# Mutations in a minibinder against a DUF7344 protein

The target was a DUF7344 domain-containing protein from Halogeometricum.

Target sequence: MSRESEVQWDTILGTLAHEQRRRVYRRVVETDGPTSLDELARYLASGRDADAAELARTRTRLHHVHLPKLADADLVSWDGGDRISQGSFSDHISPDVASPPSTVRAGSLGGADD

Starting binder: QEEEEEEEEEEEENIEENIRFMVKLSKNAEKQEGIPEEAVKSLVARFFARKFSPKAARERLRLFFRLWRAQ

The two are predicted to dock like this:
Amino acid sequence: MSRESEVQWDTILGTLAHEQRRRVYRRVVETDGPTSLDELARYLASGRDADAAELARTRTRLHHVHLPKLADADLVSWDGGDRISQGSFSDHISPDVASPPSTVRAGSLGGADD
Amino acid sequence: QEEEEEEEEEEEENIEENIRFMVKLSKNAEKQEGIPEEAVKSLVARFFARKFSPKAARERLRLFFRLWRAQ
Repeated sequence: MSRESEVQWDTILGTLAHEQRRRVYRRVVETDGPTSLDELARYLASGRDADAAELARTRTRLHHVHLPKLADADLVSWDGGDRISQGSFSDHISPDVASPPSTVRAGSLGGADD
Repeated sequence: QEEEEEEEEEEEENIEENIRFMVKLSKNAEKQEGIPEEAVKSLVARFFARKFSPKAARERLRLFFRLWRAQ
């Protein structure tokens, strides 16, 4: 409709076209209240057998690549510190889009979580 | 840019999941913000053209619209 909306959505599409940025965004939305850089780094590394060096690289990418891009898109609120929370544009994204559509992980791990 | 290239290499095995997510997000933009389908096509085509070779961009765009119609 408006040119500003199209520019914002162009930014959103580009930002969330990366799996790791989607995982970060979903984690921030799922968290009731602010989260931390350390928690997000552990979350991204949790599906992998990450050693300390990989965790440090993940933390670095979060700080210098992922969180700046997410913040520039107003998907997260972050000033470069240790507190990350939902951004102002998060209300424009349907909860269905933020939730993982495939929940097979819960069934394959425990089978009883839901 | 070098870090972004590493990210793209890391994500190449998840191409279909990326495109499926982009379809969901684009439909949200259409429904929620009233962005016409033709504007959505243009946004996605420009993104693929920036990120990929012409051949890879065409293949991704074809998959995008196949998945778009399936929803």

All structures and binding effects described here were computed, not measured.

## The edges of the interface

Round 1 combined E to P at position 7 with I to F at position 35. The glutamate had formed a salt bridge with target R21, and the isoleucine had rested on target W9. Predicted affinity was essentially unchanged, so the starting design remained the incumbent. The binder shifted, the proline made no lasting contact, and the phenylalanine touched target M1, S5 and W9. Gains and losses may have cancelled.

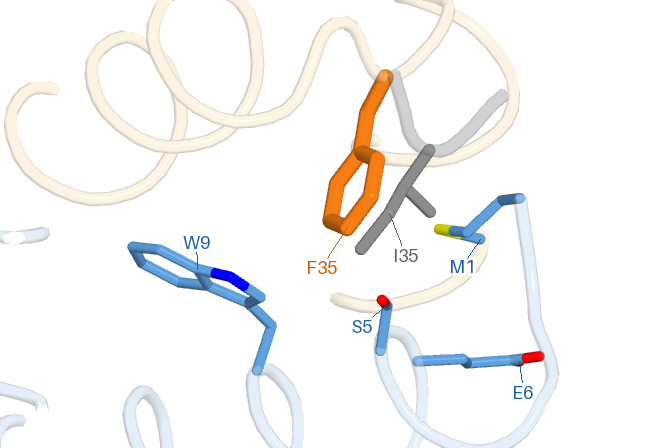
I to F at position 35, with the old side chain in gray, the new one in orange and target M1, S5, E6 and W9 in blue. The close-ups each come from a single predicted structure, whose polar contacts are dashed; a bond that most other predictions lack is treated as absent in the text.

Round 2 introduced E to R at position 17, in helix 2, where the glutamate lay near the like charge of target E19. The modelled interaction stayed about as strong, and the incumbent stood. Arginine formed a salt bridge with E19, so the contacts did not explain the absence of a gain.

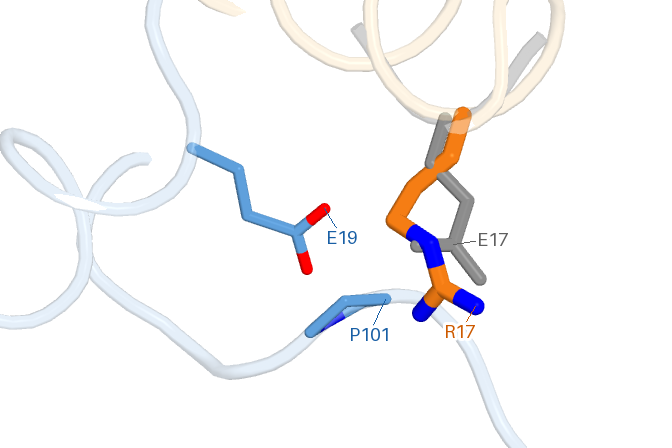
E to R at position 17, beside target E19 and P101.

Round 3 tested K to L at position 24. This helix 2 lysine had hydrogen-bonded to the backbone of target D96 and leaned on V97. Predicted affinity held level, and the mutation was dropped. Leucine only grazed V97, while binder N28 gained contact with target S94, suggesting that the lysine's contacts were replaceable.

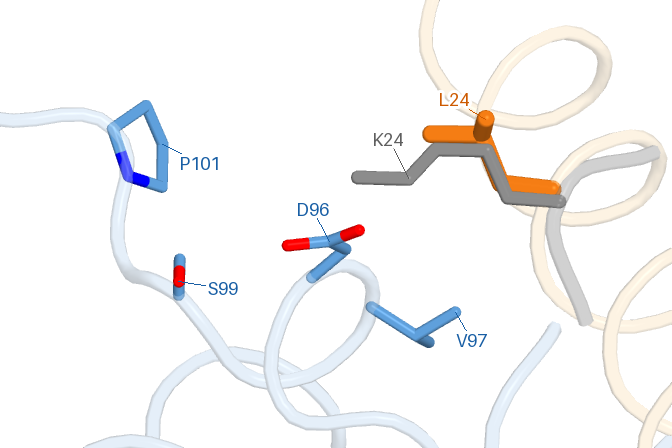
K to L at position 24, near target D96, V97, S99 and P101.

Round 4 made E to I at position 10, a loop residue that brushed target Q20. This was predicted neither to stabilize nor to destabilize the complex and was not kept. Isoleucine just reached target A17, probably burying too little surface to matter.

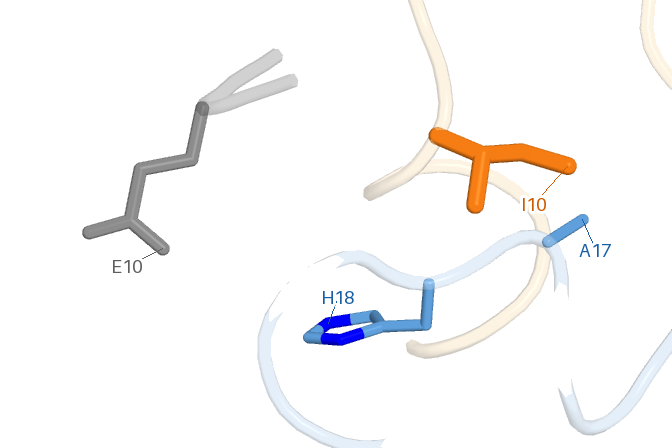
E to I at position 10, near target A17 and H18, with the old binder overlaid on the new pose.

## Helices 2 and 3 along the target surface

Round 5 paired Q to R at position 32 with F to Q at position 47. The glutamine, in helix 2, had skimmed target H92, and the phenylalanine, in helix 3, had covered target G14 and A17. Predicted affinity increased greatly, and this design became the incumbent.

Binder Q47 hydrogen-bonded to both the backbone and side chain of target D10 and lay against L13 and G14, whereas binder R32 only grazed target S94. Binder V44 also reached target L13, and binder E7 lost its salt bridge. An amide plausibly suited the polar groups of D10 better than an aromatic ring, but neither mutation was tested alone.

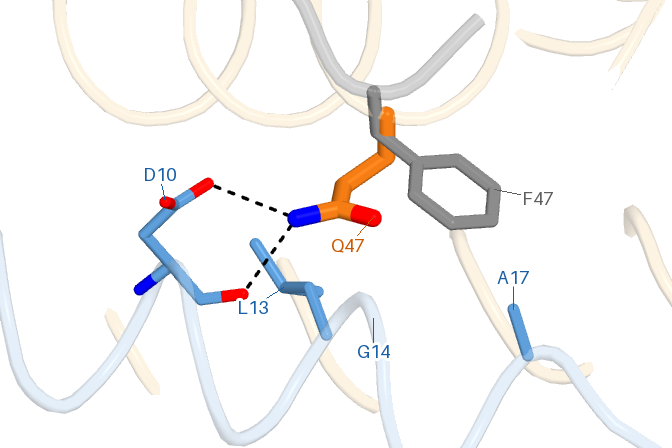
F to Q at position 47, with target D10, L13, G14 and A17.

Round 6 applied E to R at position 17 to the new incumbent, whose glutamate still sat near target E19. The modelled interaction got stronger, and the mutation was carried forward. Arginine again bridged to E19, while binder K24 lost its bond to target D96. Replacing repulsion with attraction probably helped, although round 2 suggested that the benefit depended on the surrounding interface.

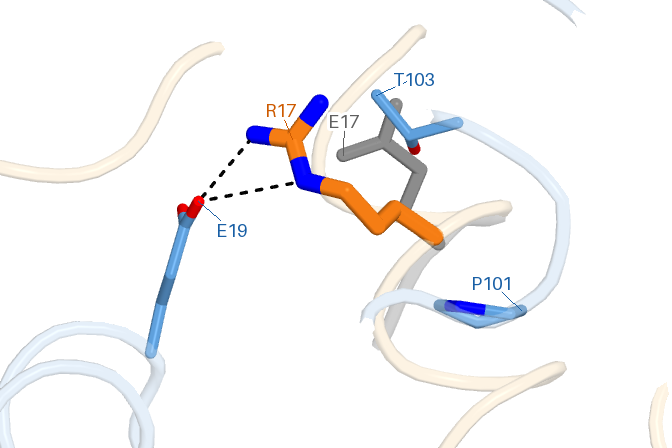
E to R at position 17, beside target E19, P101 and T103.

## The hydrophobic center and neighboring backbone

Round 7 tested L to V at position 25, where the helix 2 leucine nestled among target W9, I12, L13, L16 and V97. Predicted affinity decreased sharply, leaving the incumbent in place. Valine lost I12 and L16, and the binder shifted. The shorter side chain apparently could not fill this nonpolar patch.

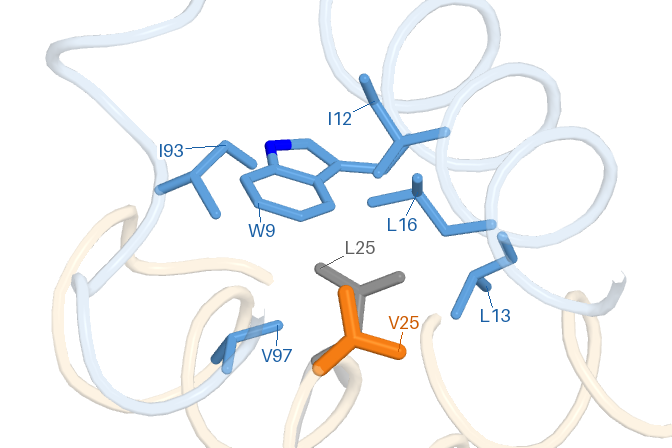
L to V at position 25, among target W9, I12, L13, L16, I93 and V97.

Round 8 combined N to Q at position 28 with L to M at position 43. The asparagine, in helix 2, had hydrogen-bonded to the backbone of target H92 and S94 and touched V97. The leucine, in helix 3, had contacted target W9, D10 and L13. The pair was predicted to destabilize the complex greatly and was discarded. Glutamine lost the H92 bond, methionine added target E6, and binder L25, R32 and E33 all lost contacts. Either mutation might have disturbed the fit.

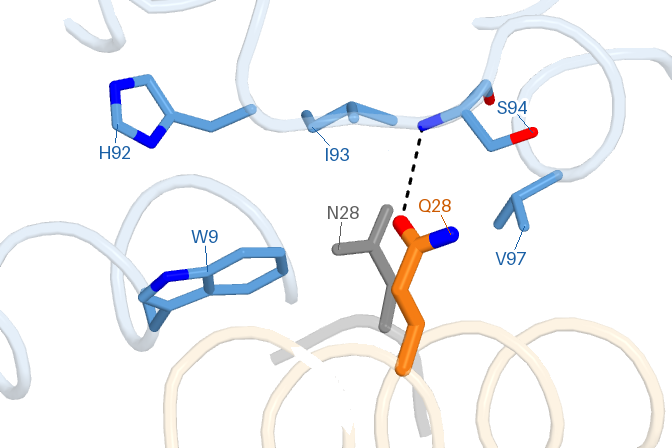
N to Q at position 28, with target W9, H92, I93, S94 and V97.

Round 9 made F to G at position 21, removing a helix 2 ring that lay against target L16, R22 and V97. The modelled interaction got much weaker, and the incumbent stood. The variant could not be placed reliably on the target. Lost nonpolar packing was a likely cause, perhaps compounded by glycine's tendency to loosen helices.

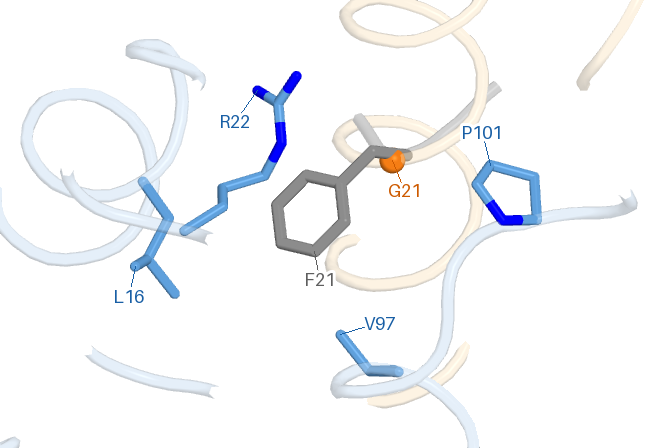
F to G at position 21, with the variant overlaid on the earlier pose beside target L16, R22, V97 and P101.

Round 10 joined L to V at position 25 with L to M at position 43. Both leucines had touched the patch around target W9 and L13. A large decrease in predicted affinity followed, and neither mutation was kept. Valine retained only W9 and L13, while methionine added target E6 and binder R46 bridged to target D10. As in round 7, underfilling at position 25 could account for the loss.

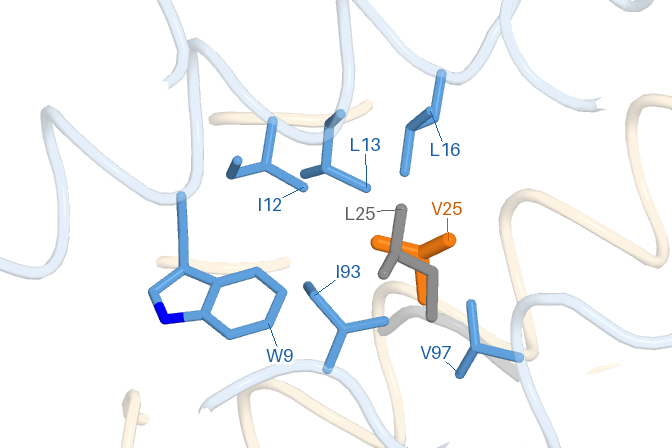
L to V at position 25, facing target W9, I12, L13, L16, I93 and V97.

Round 11 paired N to Q at position 28 with K to R at position 51. The asparagine had bonded to the target backbone, and the helix 3 lysine had sat near the like charge of target R21. The modelled interaction got weaker, so the incumbent remained. Glutamine kept the bonds to target H92 and S94 but traded V97 for I93, possibly a poorer fit. Arginine touched target A17 and stayed near R21.

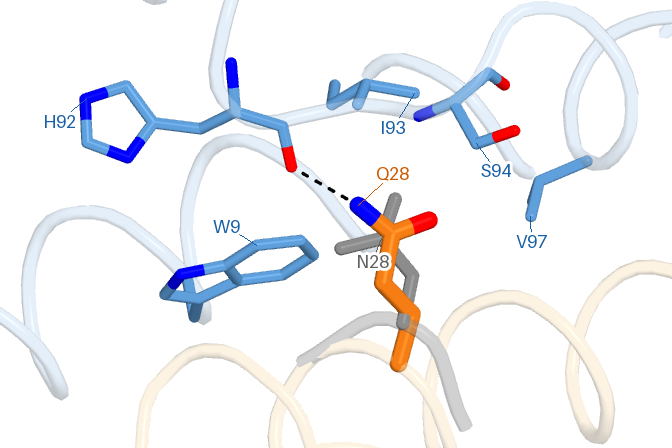
N to Q at position 28, near target H92, I93, S94 and V97.

Round 12 isolated N to Q at position 28, the residue facing target H92, S94 and V97. Predicted affinity decreased steeply, and the mutation was rejected. The backbone bonds survived, but packing moved from target V97 to I93 and S94. Binder L25 lost target I12, and binder I35 lost target S5. The extra methylene may have nudged neighboring side chains out of place.

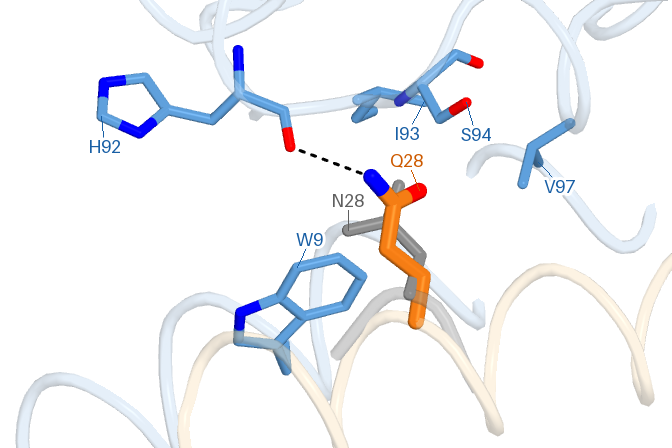
N to Q at position 28, alongside target W9, H92, I93, S94 and V97.

Round 13 combined E to G at position 9, a loop site without lasting target contact, with N to Q at position 28, the backbone-binding site. This was predicted to destabilize the complex severely and was not adopted. Glycine likewise made no lasting contact, and glutamine held target S94 but lost H92 and V97. Given round 12, glutamine was probably enough to explain the result.

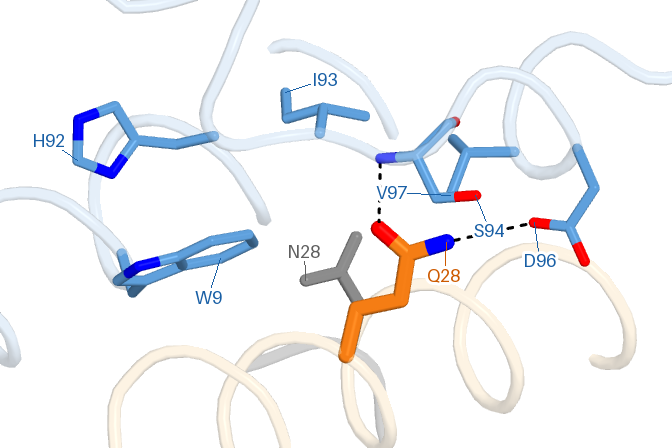
N to Q at position 28, with target H92, I93, S94, D96 and V97.

## Helix 3 and the surroundings of target W9

Round 14 tested K to R at position 51 alone, replacing the lysine near target R21. The modelled interaction was about the same, and the incumbent stood. Binder R46 gained a salt bridge to target D10, but the new arginine preserved the like-charge pairing with R21, which may explain why little changed.

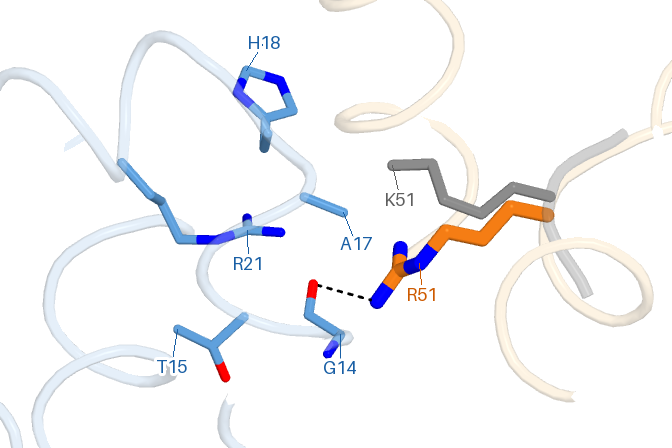
K to R at position 51, near target G14, T15, A17, H18 and R21.

Round 15 combined F to A at position 21 with L to M at position 43. The phenylalanine had contacted target L16, R22 and V97, and the leucine target W9, D10 and L13. Predicted affinity decreased, and the pair was dropped. Alanine kept only R22, methionine added target E6, and binder V44 and Q47 lost target L13. Losing the ring was a plausible cause, as in round 9, though methionine's share was unresolved.

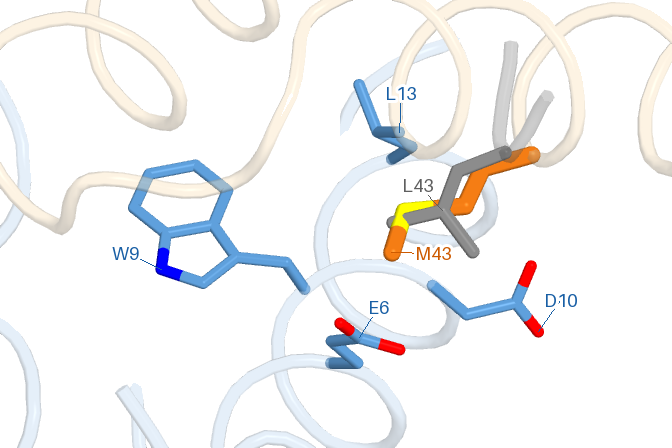
L to M at position 43, with target E6, W9, D10 and L13.

Round 16 made L to I at position 43, reshaping the side chain that met target W9, D10 and L13. The modelled interaction got weaker, so leucine stayed. Isoleucine missed W9, and binder V44 and Q47 again lost target L13. Branching closer to the backbone seemed to fit this surface less well.

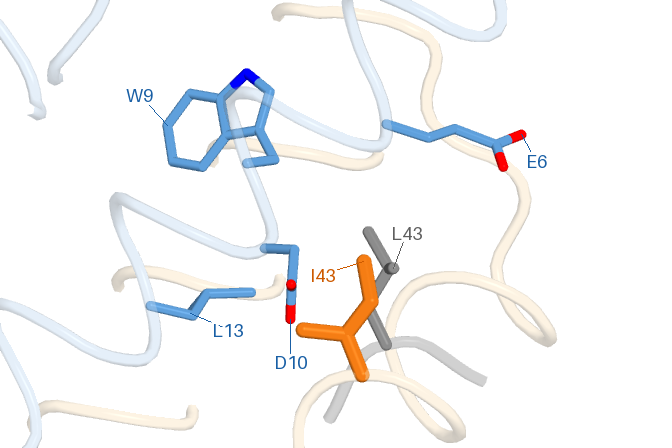
L to I at position 43, with target E6, W9, D10 and L13.

Round 17 paired E to Q at position 4 with E to T at position 33. The first glutamate, in helix 1, had grazed target R61. The second, in helix 2, had rested on target W9 and H92 and hydrogen-bonded to the histidine. Predicted affinity decreased greatly, and the incumbent was retained. The binder shifted, glutamine made no lasting contact, and threonine kept only W9. Losing H92 was the likelier cause, although the mutations were not separated.

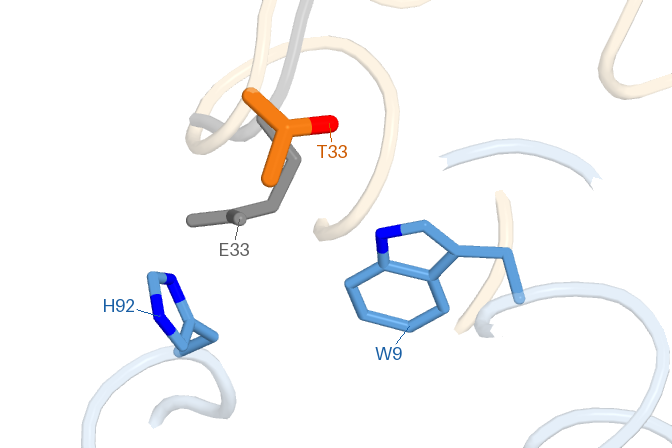
E to T at position 33, beside target W9 and H92.

## The interface as a whole

The best design came from round 6 and had far higher predicted affinity than the start. It carried E to R at position 17, Q to R at position 32 and F to Q at position 47.

Final binder: QEEEEEEEEEEEENIERNIRFMVKLSKNAEKREGIPEEAVKSLVARQFARKFSPKAARERLRLFFRLWRAQ

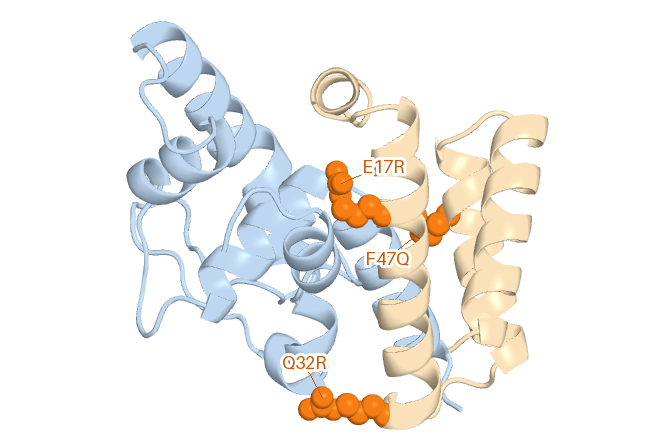
The final complex, with the target in pale blue, the binder in pale orange and side chains that differ from the start as orange spheres.

The predictions favored large nonpolar side chains at the center: binder F21 against target L16, R22 and V97, binder L25 among target W9, I12, L13, L16 and V97, and binder L43 against target W9 and L13. Around them, they favored polar groups of suitable reach, with binder N28 bonding to the backbone of target H92 and S94 and, less certainly, binder E33 to target H92. Binder Q47, at target D10, was favored jointly with binder R32, which bonded to the backbone of target D91 in the final model. With that pair present, arginine at position 17 was preferred opposite target E19.

The predictions disfavored smaller residues at positions 21 and 25, glutamine at 28 and isoleucine at 43. Methionine at 43 and threonine at 33 appeared only in unfavorable combinations, while added hydrophobicity at positions 10 and 24 brought no predicted benefit.